The target is a DUF4259 domain-containing protein from Crossiella, or possibly one domain of it: MMPLFQETPTPELAAAGLRLSIAPPERTPLWAAHWLTEDLDGTDLRLLAGMSGQDLDEVRAVLPWALAEAGAPEPEPELGAAARVVFTALARACADGLATEEQLLHAVDWICRATGYDEAVLAAPLAQVLAVEGEWTGLGGRDRATLRAEIRAAVTAQLDPPG

The starting design is a 79-residue minibinder: MSKEEKKSLIALLRNFDDEMRQEVFKHAADILESDDPKPEQLKRIRRVAEALYDGGNIDEEHYEAMATLIDELIYELEN

This is the structural model for those sequences.
């Protein structure tokens, strides 16, 4: 499981992860239950919280309404907004020491593959670590200190984008 | 609520056998072990228990035991 979704995410992060098809929809009843304890409420949020998660058609029927009640923003047609949310959360986790650089590389690689290398996803500053991933895992290439510096530069760029 | 009833409620919450929701009810148990549980926190836990019951994901006996004790504690804190 992606490190961002091991614990209950914020509603915005959950919606973004679901939009990219990288978050586990079967866990959303648990997330809804947690959100209910955090002063969020709504008819569809309660309905979701009461589900087992084993019937994904049932979950998916309620999910957009429950996410809206939890305060998640409306989904955008393109993937760029969702990618920005997910990559920003991942960059923050790495900067805070909650995810290692190796975990970050694997997560970015997986996200880019899972979204079919969508142009809007690849445009995110953190997506630049794809160039580093091959050297990190492959034979030869630059030393790890140089690669870590490039990873940190991408993390900084994601967290502090130009204008 | 007696000490024994509070201890029973904490045990029910901590030993809730639902891997997906166990974390929520363990957090509720932690709130009850604090010195200052608030009625609104308990009402939110009550809503989760009811949602699980309505969805068929908690057995009736377990739900009724938790609901009875939570409702009793809310009443005491508000009166």
């Amino acid at each position: 499981m992606m490190p961002l979704f091991q614990e209950t995410p914020t509603p915005e992060l959950a919606a973004a992860g679901l939009r990219l098809s990288i978050a586990p929809p079967e866990r959303t009843p648990l997330w809804a239950a947690h959100w209910l304890t955090e002063d969020l409420d709504g008819t569809d949020l309660r309905l979701l919280a009461g589900m087992s998660g084993q019937d994904l058609d049932e979950v998916r029927a309620v999910l957009p309404w429950a996410l809206a009640e939890a305060g998640a923003p409306e989904p955008e047609p393109e993937l760029g907004a969702a990618a920005r949310v997910v990559f920003t959360a991942l960059a923050r986790a790495c900067a805070d020491g909650l995810a290692t650089e190796e975990q970050l590389l694997h997560a970015v690689d997986w996200i880019c593959r899972a979204t079919g290398y969508d142009e809007a996803v690849l445009a995110a500053p953190l997506a630049q670590v794809l160039a580093v991933e091959g050297e990190w895992t492959g034979l030869g290439g630059r030393d790890r200190a140089t690669l870590r510096a490039e990873i940190r530069a991408a993390v900084t760029a994601q967290l502090d984008p130009p204008g | 609520m007696s000490k024994e009833e509070k201890k029973s409620l904490i045990a029910l919450l901590r030993n809730f056998d639902d891997e997906m929701r166990q974390e929520v009810f363990k957090h509720a148990a932690d709130i009850l072990e604090s010195d200052d549980p608030k009625p609104e926190q308990l009402k939110r836990i009550r809503r989760v228990a009811e949602a699980l019951y309505d969805g068929g994901n908690i057995d009736e006996e377990h739900y009724e035991a938790m609901a009875t004790l939570i409702d009793e504690l809310i009443y005491e804190l508000e009166n």

The target's site combines a helical, partly nonpolar surface (Pro29, Leu30, Ala33, His34, Leu36, Thr37), an acidic loop (Glu38, Asp39, Asp41) and a stretch from Arg46 to Ser52. The binder meets it with its second and third helices and the loop that follows. All structures and outcomes here are computed, not measured, so real binding may differ.

How does Met20Phe/Arg47Lys/Val48Gly/Ala51Gln affect binding?

Result: A predicted decline. In the starting design, Val48 rests against target Ala33 and Leu36, and Arg47 pairs with target Asp41. Glycine removes that packing and tends to destabilize helices, but the variant cannot be placed reliably and no single substitution can be blamed.

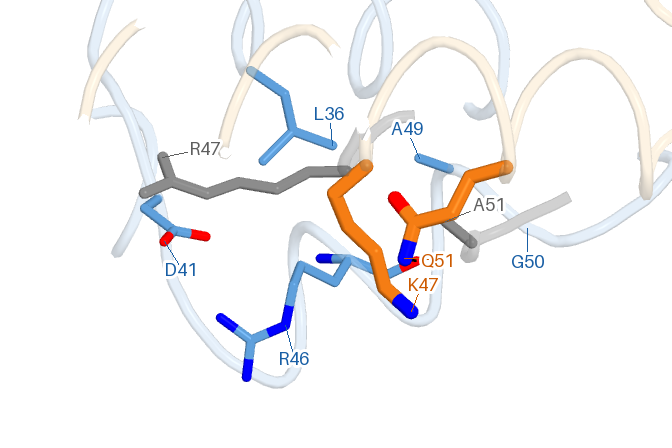
Arg47Lys and Ala51Gln near target Asp41, Arg46 and Ala49, with old side chains gray, new ones orange and target residues blue. Here and below, any dashes link polar atoms that lie close in one sampled model; the text goes by what most predictions agree on, which may be fewer bonds.

Does Glu23Arg/Arg44Lys help or harm binding?

Result: It harms predicted binding. Glu23 lies against target His34, while Arg44 forms a salt bridge with target Asp39. The new arrangement is uncertain; either the charge reversal or lysine's shorter reach could be responsible.

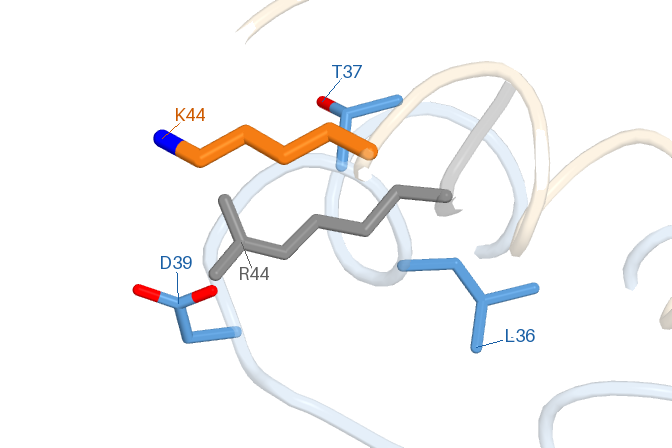
Arg44Lys beside target Leu36, Thr37 and Asp39.

Does Ala51Phe/Asn57Thr improve complementarity with the target?

Result: No, modelled binding worsens, with no dependable placement. Ala51 sits against target Ala49, where a ring may not fit, and threonine may miss Asn57's hydrogen bond to the target's Gly50 backbone.

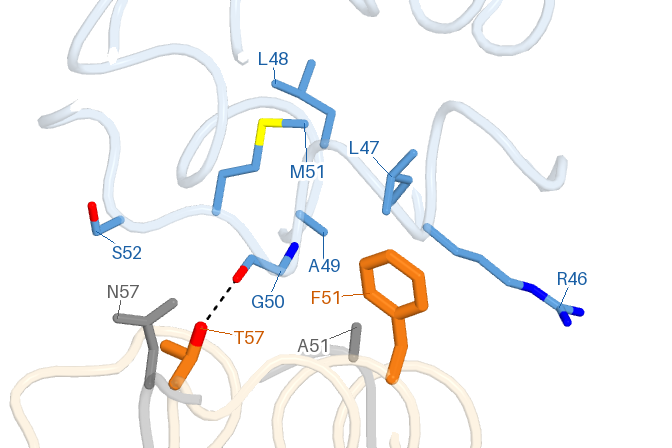
Ala51Phe and Asn57Thr along target Arg46 to Ser52.

Does Glu40Asp/Asn57Gln improve recognition of the target?

Result: Yes, predicted recognition improves, and this design becomes the current lead. Gln57 trades the hydrogen bond for packing on target Gly50 and keeps touching Ser52, while binder Ala51 now meets target Arg46. Position 40 makes no lasting contact either way, so the longer amide is the likelier contributor, though neither substitution is tested alone.

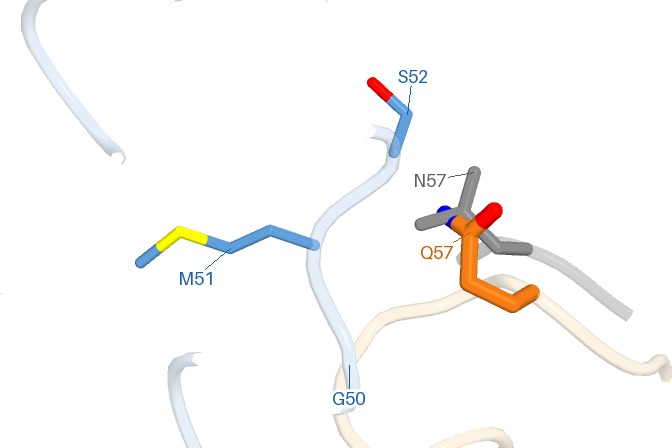
Asn57Gln beside target Gly50, Met51 and Ser52.

Does Arg21Lys/Arg47Leu/Ala51Lys/Leu52Pro hold the target more tightly?

Result: Seemingly not; its predicted grip loosens greatly and its position is unclear. Leucine cannot keep Arg47's salt bridge to target Asp41, Lys51 brings positive charge toward target Arg46, and proline probably disrupts the third helix.

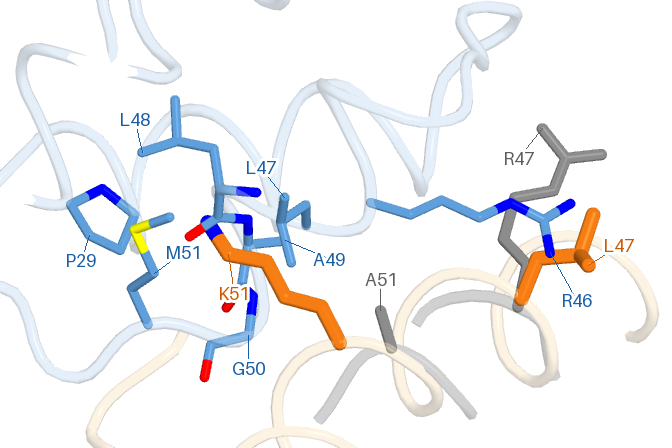
Arg47Leu and Ala51Lys, laid onto the earlier design's pose, near target Arg46 to Met51.

What does Gln57Pro do to binding?

Result: A steep predicted decline. Gln57 lies against target Gly50 and Ser52, and the proline variant finds no convincing fit. Proline lacks the long polar side chain and restricts the backbone, which may reshape the binder's loop.

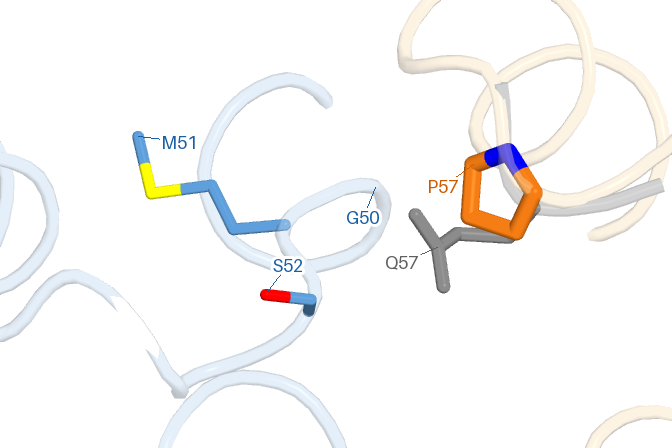
Gln57Pro beside target Gly50, Met51 and Ser52.

Is Val48Asn/Ala51Gln helpful or harmful?

Result: Very harmful to computed binding, leaving the complex poorly defined. Asparagine puts a polar group where valine meets the target's nonpolar Ala33 and Leu36, and glutamine may crowd target Arg46.

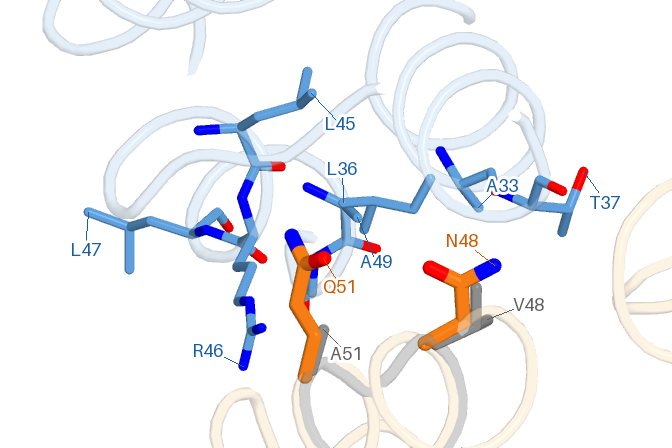
Val48Asn and Ala51Gln, laid onto the earlier design's pose, near target Ala33, Leu36 and Arg46.

Does Arg44Leu/Gln57Tyr fit the target better?

Result: No, predicted binding is far worse, and no clear binding mode emerges. Arg44 hydrogen-bonds to the target's Thr37 backbone and lies along Glu38 and Asp39. Leucine offers that acidic loop neither charge nor a side-chain donor, and tyrosine may be too bulky beside target Gly50.

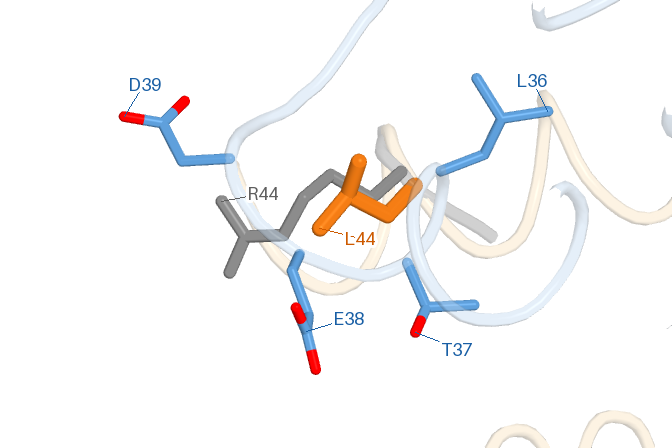
Arg44Leu, laid onto the earlier design's pose, beside target Leu36 to Asp39.

Does Arg44Gln/Arg47Asp/Val48Trp/Gln57His recognize the target better?

Result: No, modelled recognition deteriorates sharply, without a trustworthy structure. Both arginines facing the acidic loop are gone, Asp47 would likely repel target Asp41, and tryptophan may overfill the space by target Ala33 and Leu36.

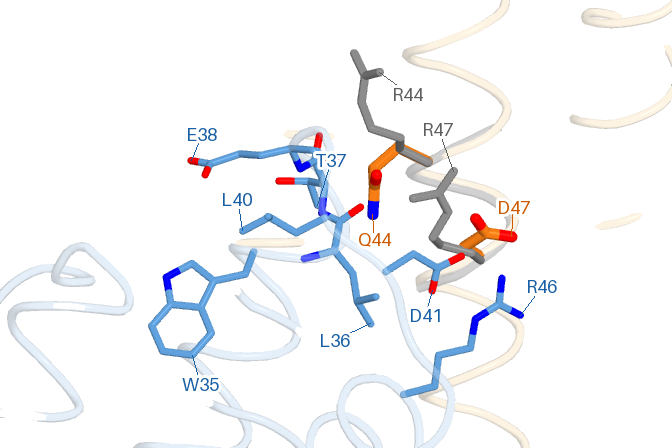
Arg44Gln and Arg47Asp, laid onto the earlier design's pose, near target Thr37, Glu38 and Asp41.

Does Gly55Tyr tighten the binder's hold?

Result: Seemingly not; the expected hold is much weaker and the docking uncertain. Gly55 only grazes target Gly50, but this lone substitution suggests that the gap leaves no room for a large ring.

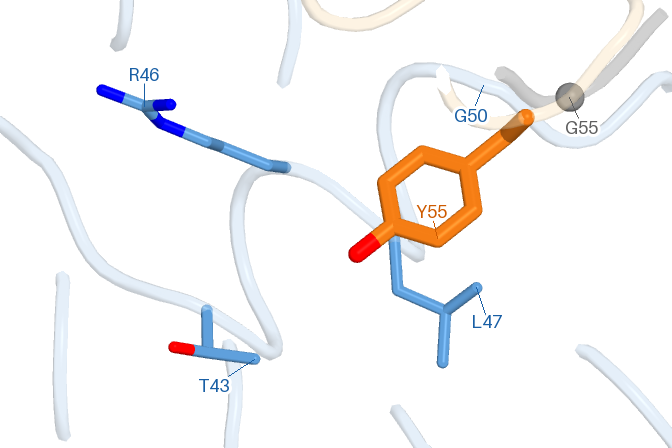
Gly55Tyr near target Arg46, Leu47 and Gly50.

What is the binding consequence of Met20Ala/Arg47Lys/Val48Ala/Glu50Ile?

Result: Essentially none is predicted, so the current lead stays. Ala20 still touches target Leu30. Lys47 keeps the salt bridge to target Asp41 and adds hydrogen bonds to the Leu36 and Leu40 backbone. Ala48 only brushes target Ala33, Leu36 and Thr37, and Ile50 loses a faint contact with target Arg46. Gains and losses may cancel.

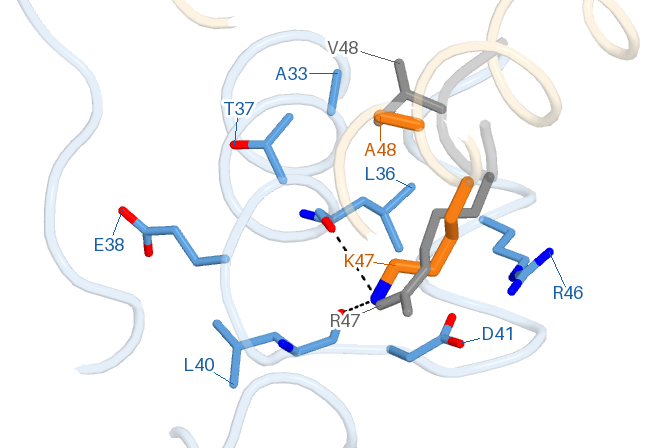
Arg47Lys and Val48Ala near target Ala33, Leu36, Leu40 and Asp41.

Does Arg21Met/Gly55Thr help or harm?

Result: It harms predicted binding badly, and the binder's location becomes doubtful. Arg21 touches target Pro29 and hydrogen-bonds to the backbone of Ala49 and Met51. Methionine cannot donate those bonds, while branched threonine may crowd target Gly50.

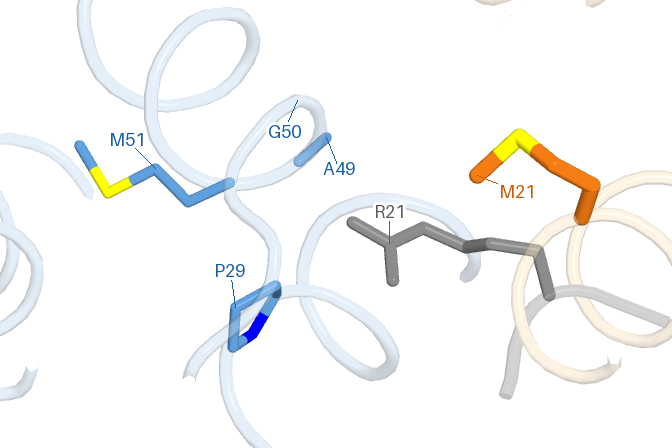
Arg21Met near target Pro29, Ala49 and Met51.

Does His27Lys improve complementarity?

Result: Yes, computed binding improves, and this design takes over as the current lead. His27 scarcely reaches target Thr37, whereas Lys27 lies against target His34. The longer, flexible side chain plausibly turns a marginal position into a useful one.

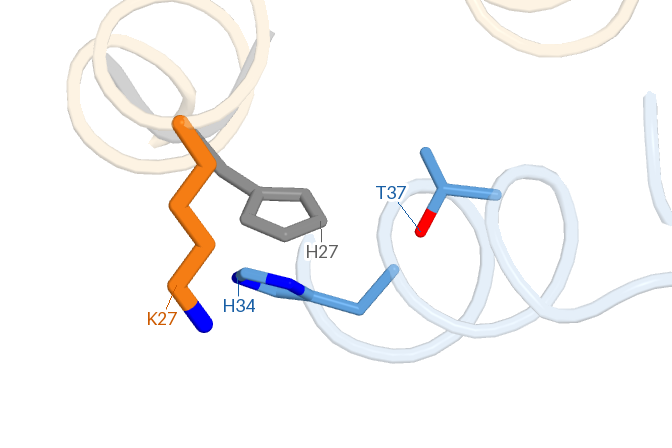
His27Lys beside target His34 and Thr37.

Does Val24Phe improve recognition?

Result: No, predicted recognition is much worse. Val24 sits against target Ala33 and His34; Phe24 loses both and meets Thr37 instead. The ring apparently cannot settle into the space available in this design.

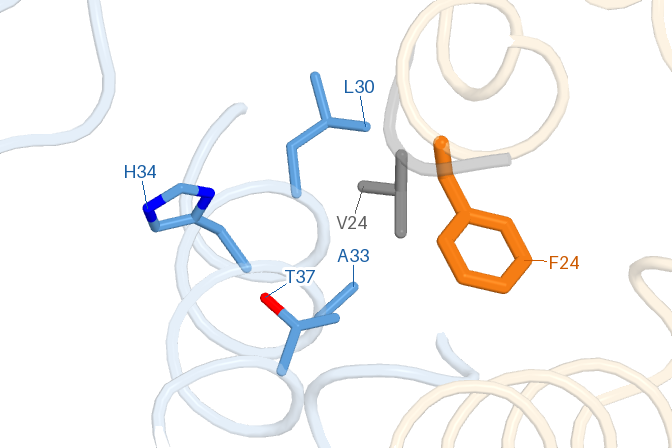
Val24Phe near target Ala33, His34 and Thr37.

Does Leu12Ala/Arg21Phe/Val24Phe/Val48Ala grip the target more tightly?

Result: Seemingly yes, by a large predicted margin, making it the current lead. Phe24 now covers target Ala33, His34 and Thr37 together. Ala48 keeps target Leu36 but gives up Ala33, possibly freeing room for that ring. Phe21 exchanges arginine's backbone hydrogen bonds for packing on target Pro29, and position 12 stays out of contact. Binder Met20 also gains target Arg27 and Pro29, and binder Glu23 forms a salt bridge with that arginine. The credit belongs to the combination.

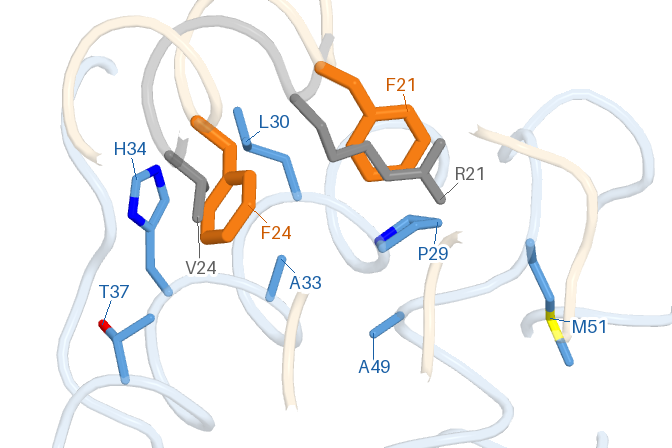
Arg21Phe and Val24Phe near target Pro29, Ala33, His34 and Thr37.

How does binding respond to Lys27Arg/Ala51Gly?

Result: With a large predicted decline and no reliable placement. In the current lead, Lys27 pairs with target Glu7 and touches His34, while Ala51 rests on target Arg46. Arginine keeps the charge but changes the shape, and glycine removes a contact and may loosen the helix; either could matter.

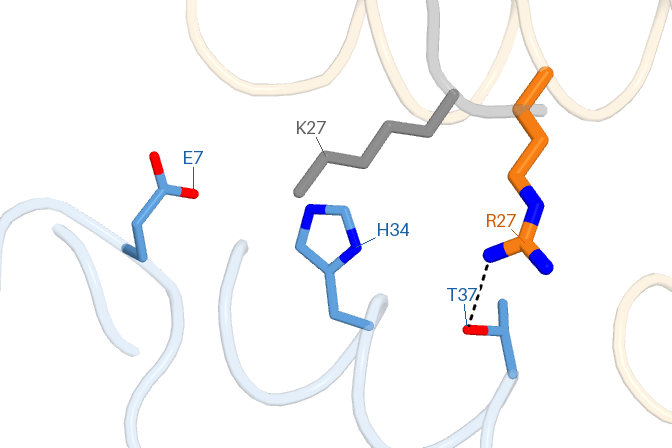
Lys27Arg near target Glu7, His34 and Thr37.

Does Ala48Val help or harm?

Result: It harms modelled binding severely, leaving the pose unresolved. Ala48 packs against target Leu36, as valine does in earlier designs. Valine's failure here supports the inference that a large residue at binder position 24 needs a small partner at 48.

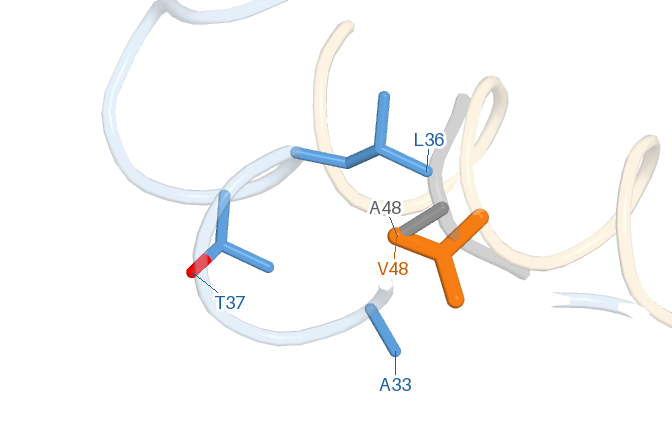
Ala48Val beside target Ala33, Leu36 and Thr37.

Does Phe21His make the interface more complementary?

Result: No, predicted binding worsens. His21 gains a hydrogen bond to the target's Ala49 backbone but loses the packing on Pro29, and binder Phe24 slips off target His34. Nonpolar packing appears more valuable here than the new bond.

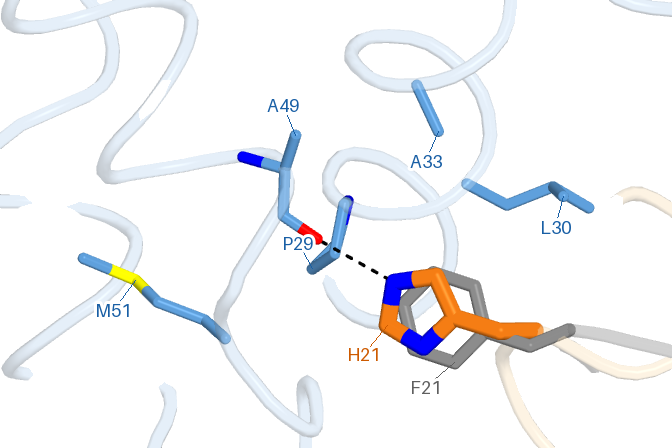
Phe21His near target Pro29, Leu30 and Ala49.

The best design overall carries Leu12Ala/Arg21Phe/Val24Phe/His27Lys/Glu40Asp/Val48Ala/Asn57Gln and is predicted to bind far better than the start, with a confidently modelled interface: MSKEEKKSLIAALRNFDDEMFQEFFKKAADILESDDPKPDQLKRIRRAAEALYDGGQIDEEHYEAMATLIDELIYELEN

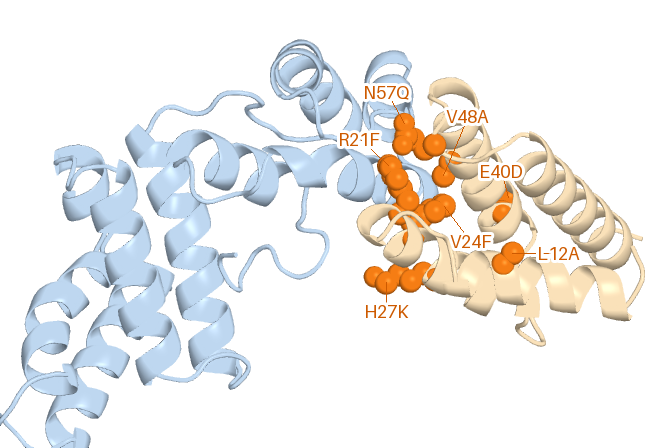
The whole final complex, with the target pale blue, the binder pale orange and side chains that differ from the start as orange spheres.

For this target, the predictions favor a nonpolar center with matched side-chain sizes. Binder Met20 and Phe21 cover target Pro29, Phe24 spans target Ala33, His34 and Thr37, and a small Ala48 meets target Leu36. Around that center they favor complementary charges: binder Lys27 with target Glu7, Arg44 along the acidic loop, and arginine or perhaps lysine at 47 with target Asp41. Binder Glu23 and Glu50 pair with target Arg27 and Arg46, respectively. At the edge, the favored design keeps Ala51 and Gly55 small and uses Gln57 to lie along target Gly50 to Ser52, hydrogen-bonding to the Gly50 backbone.

The predictions most clearly disfavor Phe24 together with Val48, histidine in place of Phe21, tyrosine at 55 and proline at 57. Removing positive charge from 44 or 47, or replacing Ala51, also accompanies poorer predicted binding, although those substitutions appear only in combinations.